# A minibinder against a Micrococcaceae GCN5 N-acetyltransferase

The binder covers a mixed surface on the GCN5 N-acetyltransferase from Micrococcaceae: a tryptophan-bearing helix, neighboring strands, and loops that offer charged side chains and exposed backbone. The binder has 64 residues, and its first two helices and their connecting loop make most of the contacts.

Target sequence: MNLPAHALPPACLRPWKDTEADIDSILTAFEADDMAGQCAEPINSVAAARRWLEPWLDPINETAVAFAIDVDGLAVGHVMASAIDRRHDTAWVSYWVSSAARGTGLASRATAALADHCLGPLGLFRLELAYRVNNPSSASVARNAGFQVEGVERAKLRYLNEAGKPVRFDVETCARLGSDGPAPAVPLPICE

Starting binder: SDDLDAIRRFVRRHAAAFSGNALYRYLQQLARIIEDLEREGREDSPDYREAKELYEELEAFLEQ

Folding the sequences together gives this model.
Amino acid sequence: MNLPAHALPPACLRPWKDTEADIDSILTAFEADDMAGQCAEPINSVAAARRWLEPWLDPINETAVAFAIDVDGLAVGHVMASAIDRRHDTAWVSYWVSSAARGTGLASRATAALADHCLGPLGLFRLELAYRVNNPSSASVARNAGFQVEGVERAKLRYLNEAGKPVRFDVETCARLGSDGPAPAVPLPICE
Amino acid sequence: SDDLDAIRRFVRRHAAAFSGNALYRYLQQLARIIEDLEREGREDSPDYREAKELYEELEAFLEQ
């Protein structure tokens, strides 16, 4: 049986909340090794999780907008526009999805919804993001959220592989404009 | 400017909650603000001093 795209698992973007459930979701997400780059301080305690959460609770925030990605009442990710520049009407887009919730198209749908919000009600014109070229899921998220590749920053990032040897990765830079058409992904609804 | 005020009120307070990439984008935004003020001949303004101070603070935070 082929279900329509709107019959996917119930999910939405919503505000982060200062609750034990949201704090626990943050702690759980940051246990994964690939989350270390998402925050300047380690998220290994309730106090650290609460400090990470605090900016997203602030109702007077003019330079960033962020949402929790909610599935069945539980936060499983984060999507954000930051470095909002009102002179040029631009912002930087970033996201993460808990490892257990990946592989269902959530990141694409969340990013599409954030982009629609920024380019519509928020009045921004241009959104930017980037990813390592060796990360094909990030490339897929960008394309499905309606972003187009604008360039490659050659050998920008350096990492150590499992053998301890340095490896370098190109970074693709992408943008989505207010004048672009709708994203291929069906955006998540935004809950109040 | 409104953007400078927003960075001062929000980003300085919560720098630890941002990724290095996100903070780098704020540094780029501050650099543009500083350049605009220099072109306008406003190096003696309070906004210029604040933008320079914020830039230095966030840059130092990224280096730790």

All structures and effects described here are computed, and none has been confirmed by experiment. Each mutant is built on the running best, and its mutations carry forward only if it improves on that design.

## F18V

Binder F18, in the connecting loop, rests against target W56 and forms a backbone hydrogen bond with target A40. Once F18V is made, the predicted interaction with the target is severely undermined. Valine only grazes A40 and P55, and the hydrogen bond and W56 contact disappear. A short side chain that branches near the backbone probably cannot reach the tryptophan while keeping the loop in place.

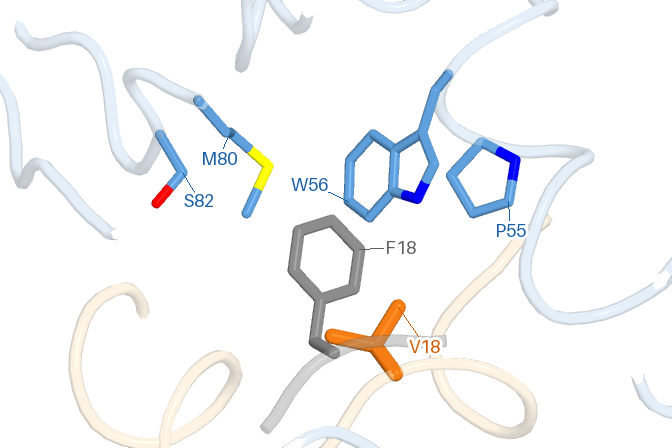
F18V beside target P55, W56, M80 and S82, with the old side chain gray, the new one orange and target residues blue. Dashes in these pictures mark polar contacts in a single prediction; the discussion ignores those that don't recur across predictions.

## F10Q

F10, on the binder's first helix, lies against target P55, W56, N61 and T63. F10Q leaves the modelled hold on the target far looser than that of the running best. Glutamine hydrogen-bonds to N61 but gives up the packing, and binder D3 loses its contacts with target D85 and R86. A polar amide seems a poor substitute for a ring beside proline and tryptophan.

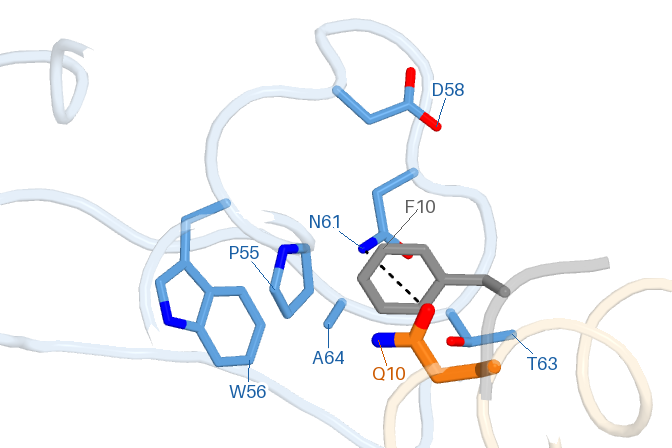
F10Q with target P55, W56, D58, N61, T63 and A64.

## A16S, S19N and D36Q

Binder A16 touches target E41 and bonds to A40 through its backbone, S19 contacts target Q38, and D36 forms a salt bridge with target R87. One would expect the A16S, S19N, D36Q mutant to bind much more weakly than the running best. It has no reliably predicted position on the target. Neutralizing D36 removes a charge partner for R87, but the three effects cannot be separated.

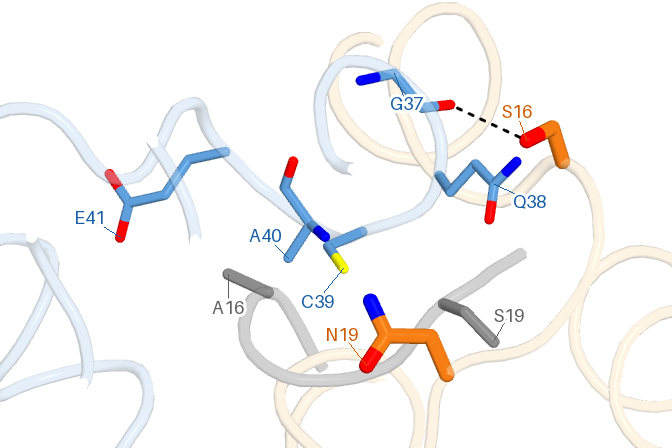
S19N and A16S near target G37, Q38, C39, A40 and E41.

## S19M, R25F and Y26W

Binder S19 meets target Q38, while R25, on the second helix, lies on target W92. Binder Y26 nestles against target T63, S82 and A83, hydrogen-bonding to T63 and A83. With S19M, R25F and Y26W in place, the computed interaction is greatly weakened, and the binder's placement becomes uncertain. Crowding by bulkier side chains or loss of the tyrosine hydroxyl could contribute.

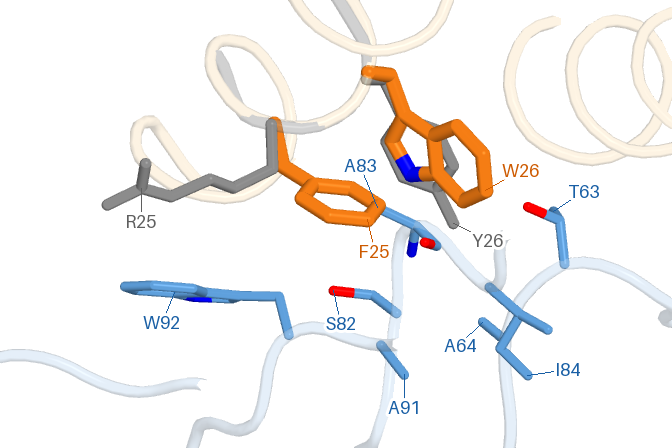
Y26W and R25F overlaid on the running best's pose, with target T63, A64, S82, A83, I84, A91 and W92.

## F10M, Y26F and D36I

Binder F10 covers the target's P55 and W56, Y26 bonds to T63 and A83, and D36 pairs with R87. Together, F10M, Y26F and D36I leave the predicted hold much looser, with no dependable docking arrangement. The mutant sheds a ring, a hydroxyl and a charge at once, so no single loss can be blamed.

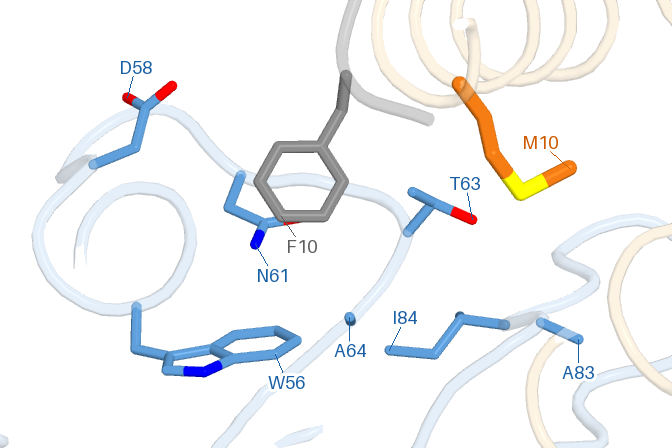
F10M overlaid on the running best's pose, with target W56, D58, N61, T63, A64, A83 and I84.

## D3R

Binder D3 touches target D85 and R86 and hydrogen-bonds to the R86 backbone, despite sharing a negative charge with D85. The D3R mutant is expected to bind far more weakly than the running best. Arginine does form a salt bridge with D85, but the R86 contacts vanish, and binder A6 and F10 slip off target T63. The aspartate's fit against the backbone apparently matters more than the nearby repulsion.

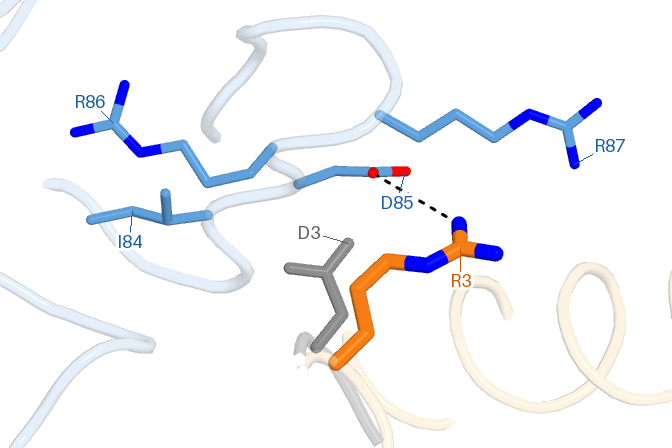
D3R beside target I84, D85, R86 and R87.

## F61M

F61, on the binder's third helix, leans on target A40. Once F61M is made, the modelled interaction is weakened. Methionine keeps no persistent contact with the target, and binder A6 leaves target T63. The rigid ring may give A40 a steadier surface than a flexible chain does.

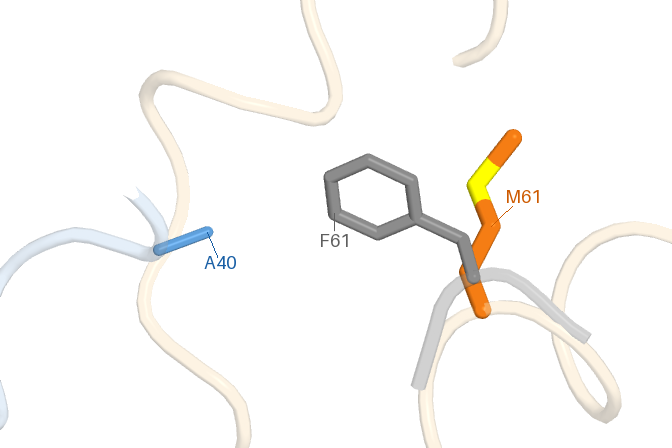
F61M next to target A40.

## F18E

Binder F18 supplies both packing against target W56 and a backbone bond to target A40. F18E leaves the computed hold far looser, and the binder finds no well-defined position. Placing a carboxylate against tryptophan probably costs the charge its water without supplying a partner.

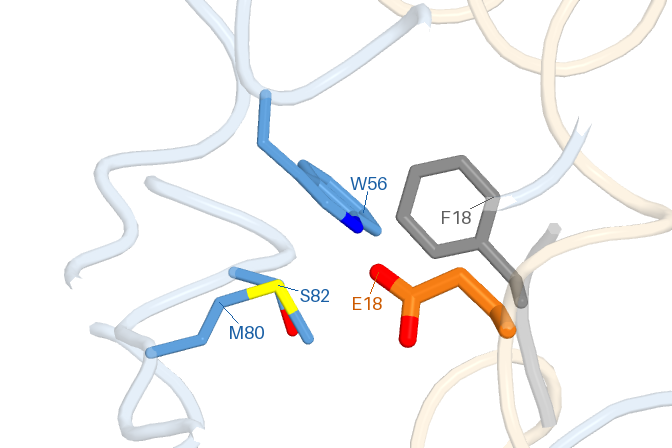
F18E with target W56, M80 and S82.

## D2H, V11K and A22N

Binder D2, V11 and A22 only brush target E62, T63 and S82, respectively. One would expect the D2H, V11K, A22N mutant to bind much more weakly than the running best. Its placement is unresolved, and such light original contacts do not explain the large effect.

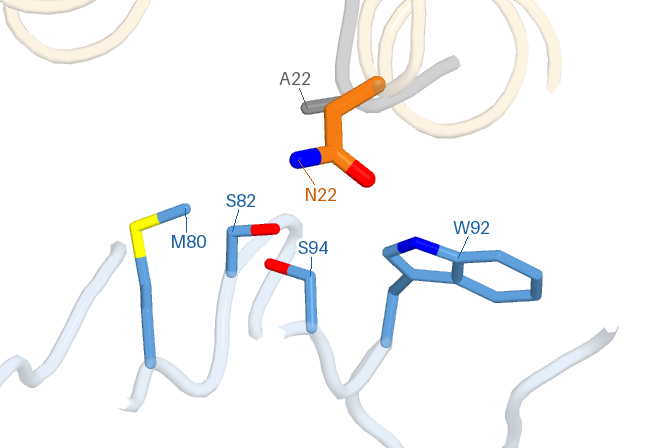
A22N overlaid on the running best's pose, with target M80, S82, W92 and S94.

## F10G, S19M and Y26G

The binder's F10 and Y26 rings both lie against target T63 and its surroundings, while S19 touches target Q38. After F10G, S19M and Y26G, the predicted interaction is severely undermined, and no trustworthy complex emerges. The glycines remove broad contact surfaces and may destabilize both helices, although methionine's share is unknown.

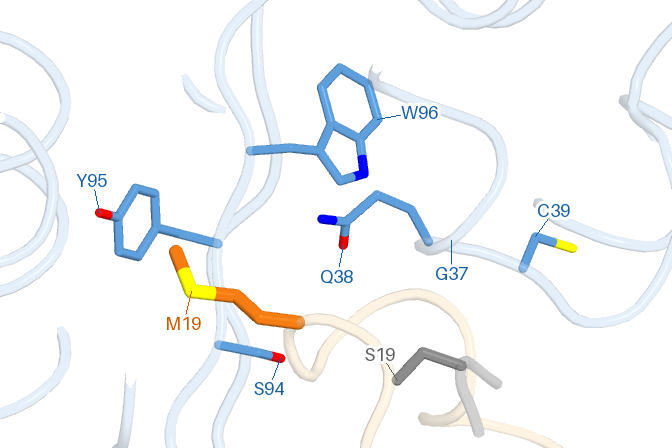
S19M overlaid on the running best's pose, with target G37, Q38, C39, S94, Y95 and W96.

## R9A, A16D and A17G

Binder R9 forms a salt bridge with target E62, A16 adjoins target A40 and E41, and A17 fits against target W52 and P55. R9A, A16D and A17G leave the modelled hold much looser, with the binding geometry in doubt. Possible causes include the missing salt bridge, a new negative charge near E41, and the loss of A17's methyl group.

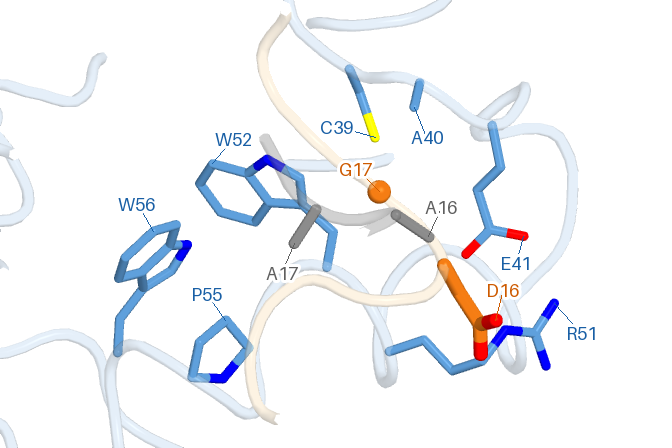
A17G and A16D overlaid on the running best's pose, with target C39, A40, E41, R51, W52, P55 and W56.

## F18L

In the running best, still the starting design, binder F18 contacts target W56 and A40. One would expect the F18L mutant to bind more tightly, and it becomes the running best. Leucine retains the W56 packing and A40 hydrogen bond. Binder F10 now reaches target A64 and binder A16 adds a backbone bond to target E41, though A6 loses its T63 contact. Longer than valine, uncharged unlike glutamate, and smaller than phenylalanine, leucine may let its neighbors settle closer.

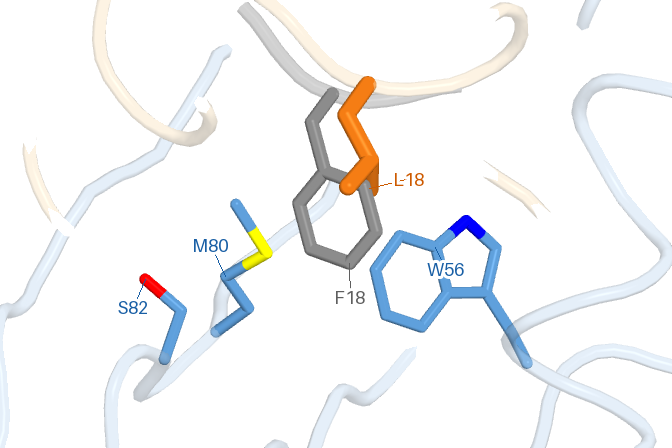
F18L with target W56, M80 and S82.

## Y26F

Binder Y26 touches target T63, S82 and A83, and hydrogen-bonds to the T63 side chain and the backbones of T63 and A83. Once Y26F is made on the F18L design, the predicted interaction is greatly weakened. The ring keeps its packing, but the hydrogen bonds are gone, as is the salt bridge between binder R9 and target E62. Since only the hydroxyl is removed, it likely anchors this part of the interface.

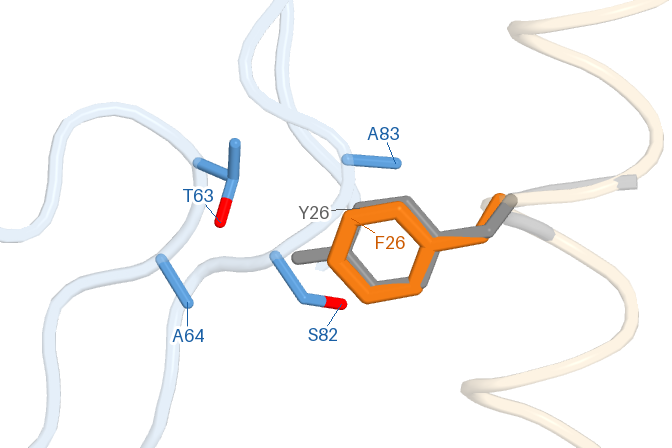
Y26F with target T63, A64, S82 and A83.

## R13K, A16G and A22V

Binder R13 skims target D58, A16 bonds through its backbone to target A40 and E41, and A22 lightly touches target M80 and S82. R13K, A16G and A22V leave the computed hold tighter, and all three join F18L in the running best. K13 makes no lasting target contact, G16 keeps the backbone bonds, and V22 packs against M80. Binder A17 also regains a backbone hydrogen bond to target W52. Valine may fill space beside the methionine and glycine may ease the turn into the loop, but neither is tested alone.

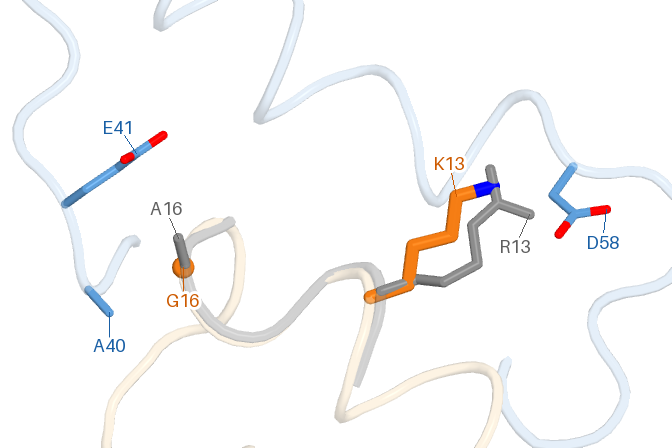
A16G and R13K with target A40, E41 and D58.

## R25K

Binder R25 lies on target W92, close to the similarly charged target K156. One would expect the R25K mutant to bind about as tightly as the running best, so the mutation is not kept. Lysine still contacts W92 and no longer sits close to K156. Either long, positively charged side chain seems able to cover the tryptophan.

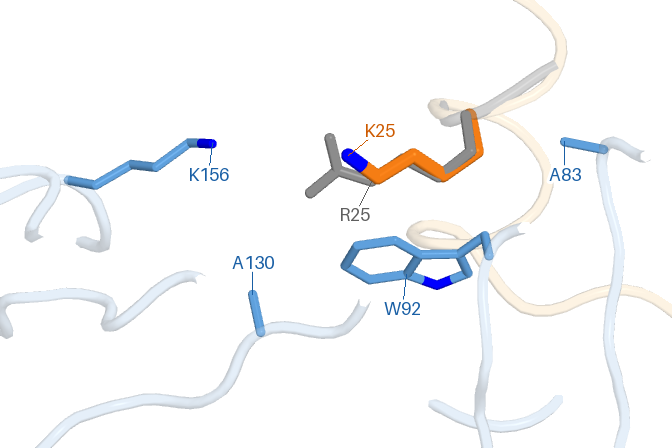
R25K with target A83, W92, A130 and K156.

## The final design

The best design overall carries R13K, A16G, F18L and A22V. It is predicted to bind more tightly than the starting design, with a confidently modelled interface.

Final binder: SDDLDAIRRFVRKHAGALSGNVLYRYLQQLARIIEDLEREGREDSPDYREAKELYEELEAFLEQ

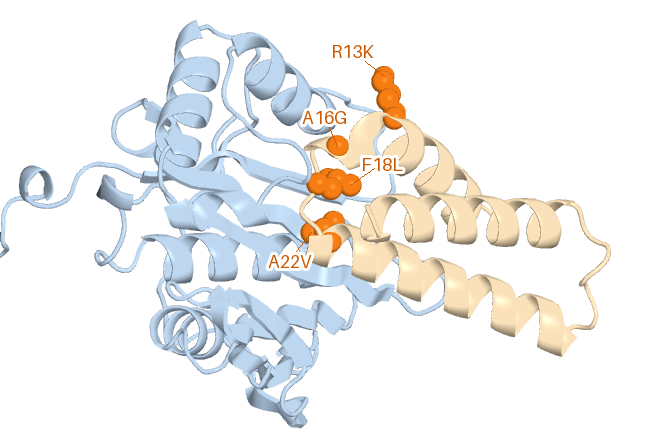
The final complex, with the target pale blue, the binder pale orange and side chains that differ from the start as orange spheres.

## What this target wants from a binder

The predictions favor nonpolar packing around target P55 and W56, supplied by phenylalanine at binder position 10 and leucine at 18. They also favor hydrogen bonds to the target's loops: tyrosine at 26 for T63 and A83, aspartate at 3 for R86, and the backbone of positions 16 and 18 for A40 and E41.

Around these anchors, phenylalanine at 61 suits target A40, and either arginine or lysine at 25 suits W92. Glycine at 16 and valine at 22 are supported only as a group with lysine at 13. The final model also pairs binder R9 with target E62, R32 with D85, and D36 and E40 with R87, though none of these bridges is tested alone.

The predictions argue against valine or glutamate at 18, glutamine at 10, methionine at 61, removing the hydroxyl at 26, and reversing the charge at 3. On this surface, a new salt bridge or hydrogen bond may not repay the close fit it displaces.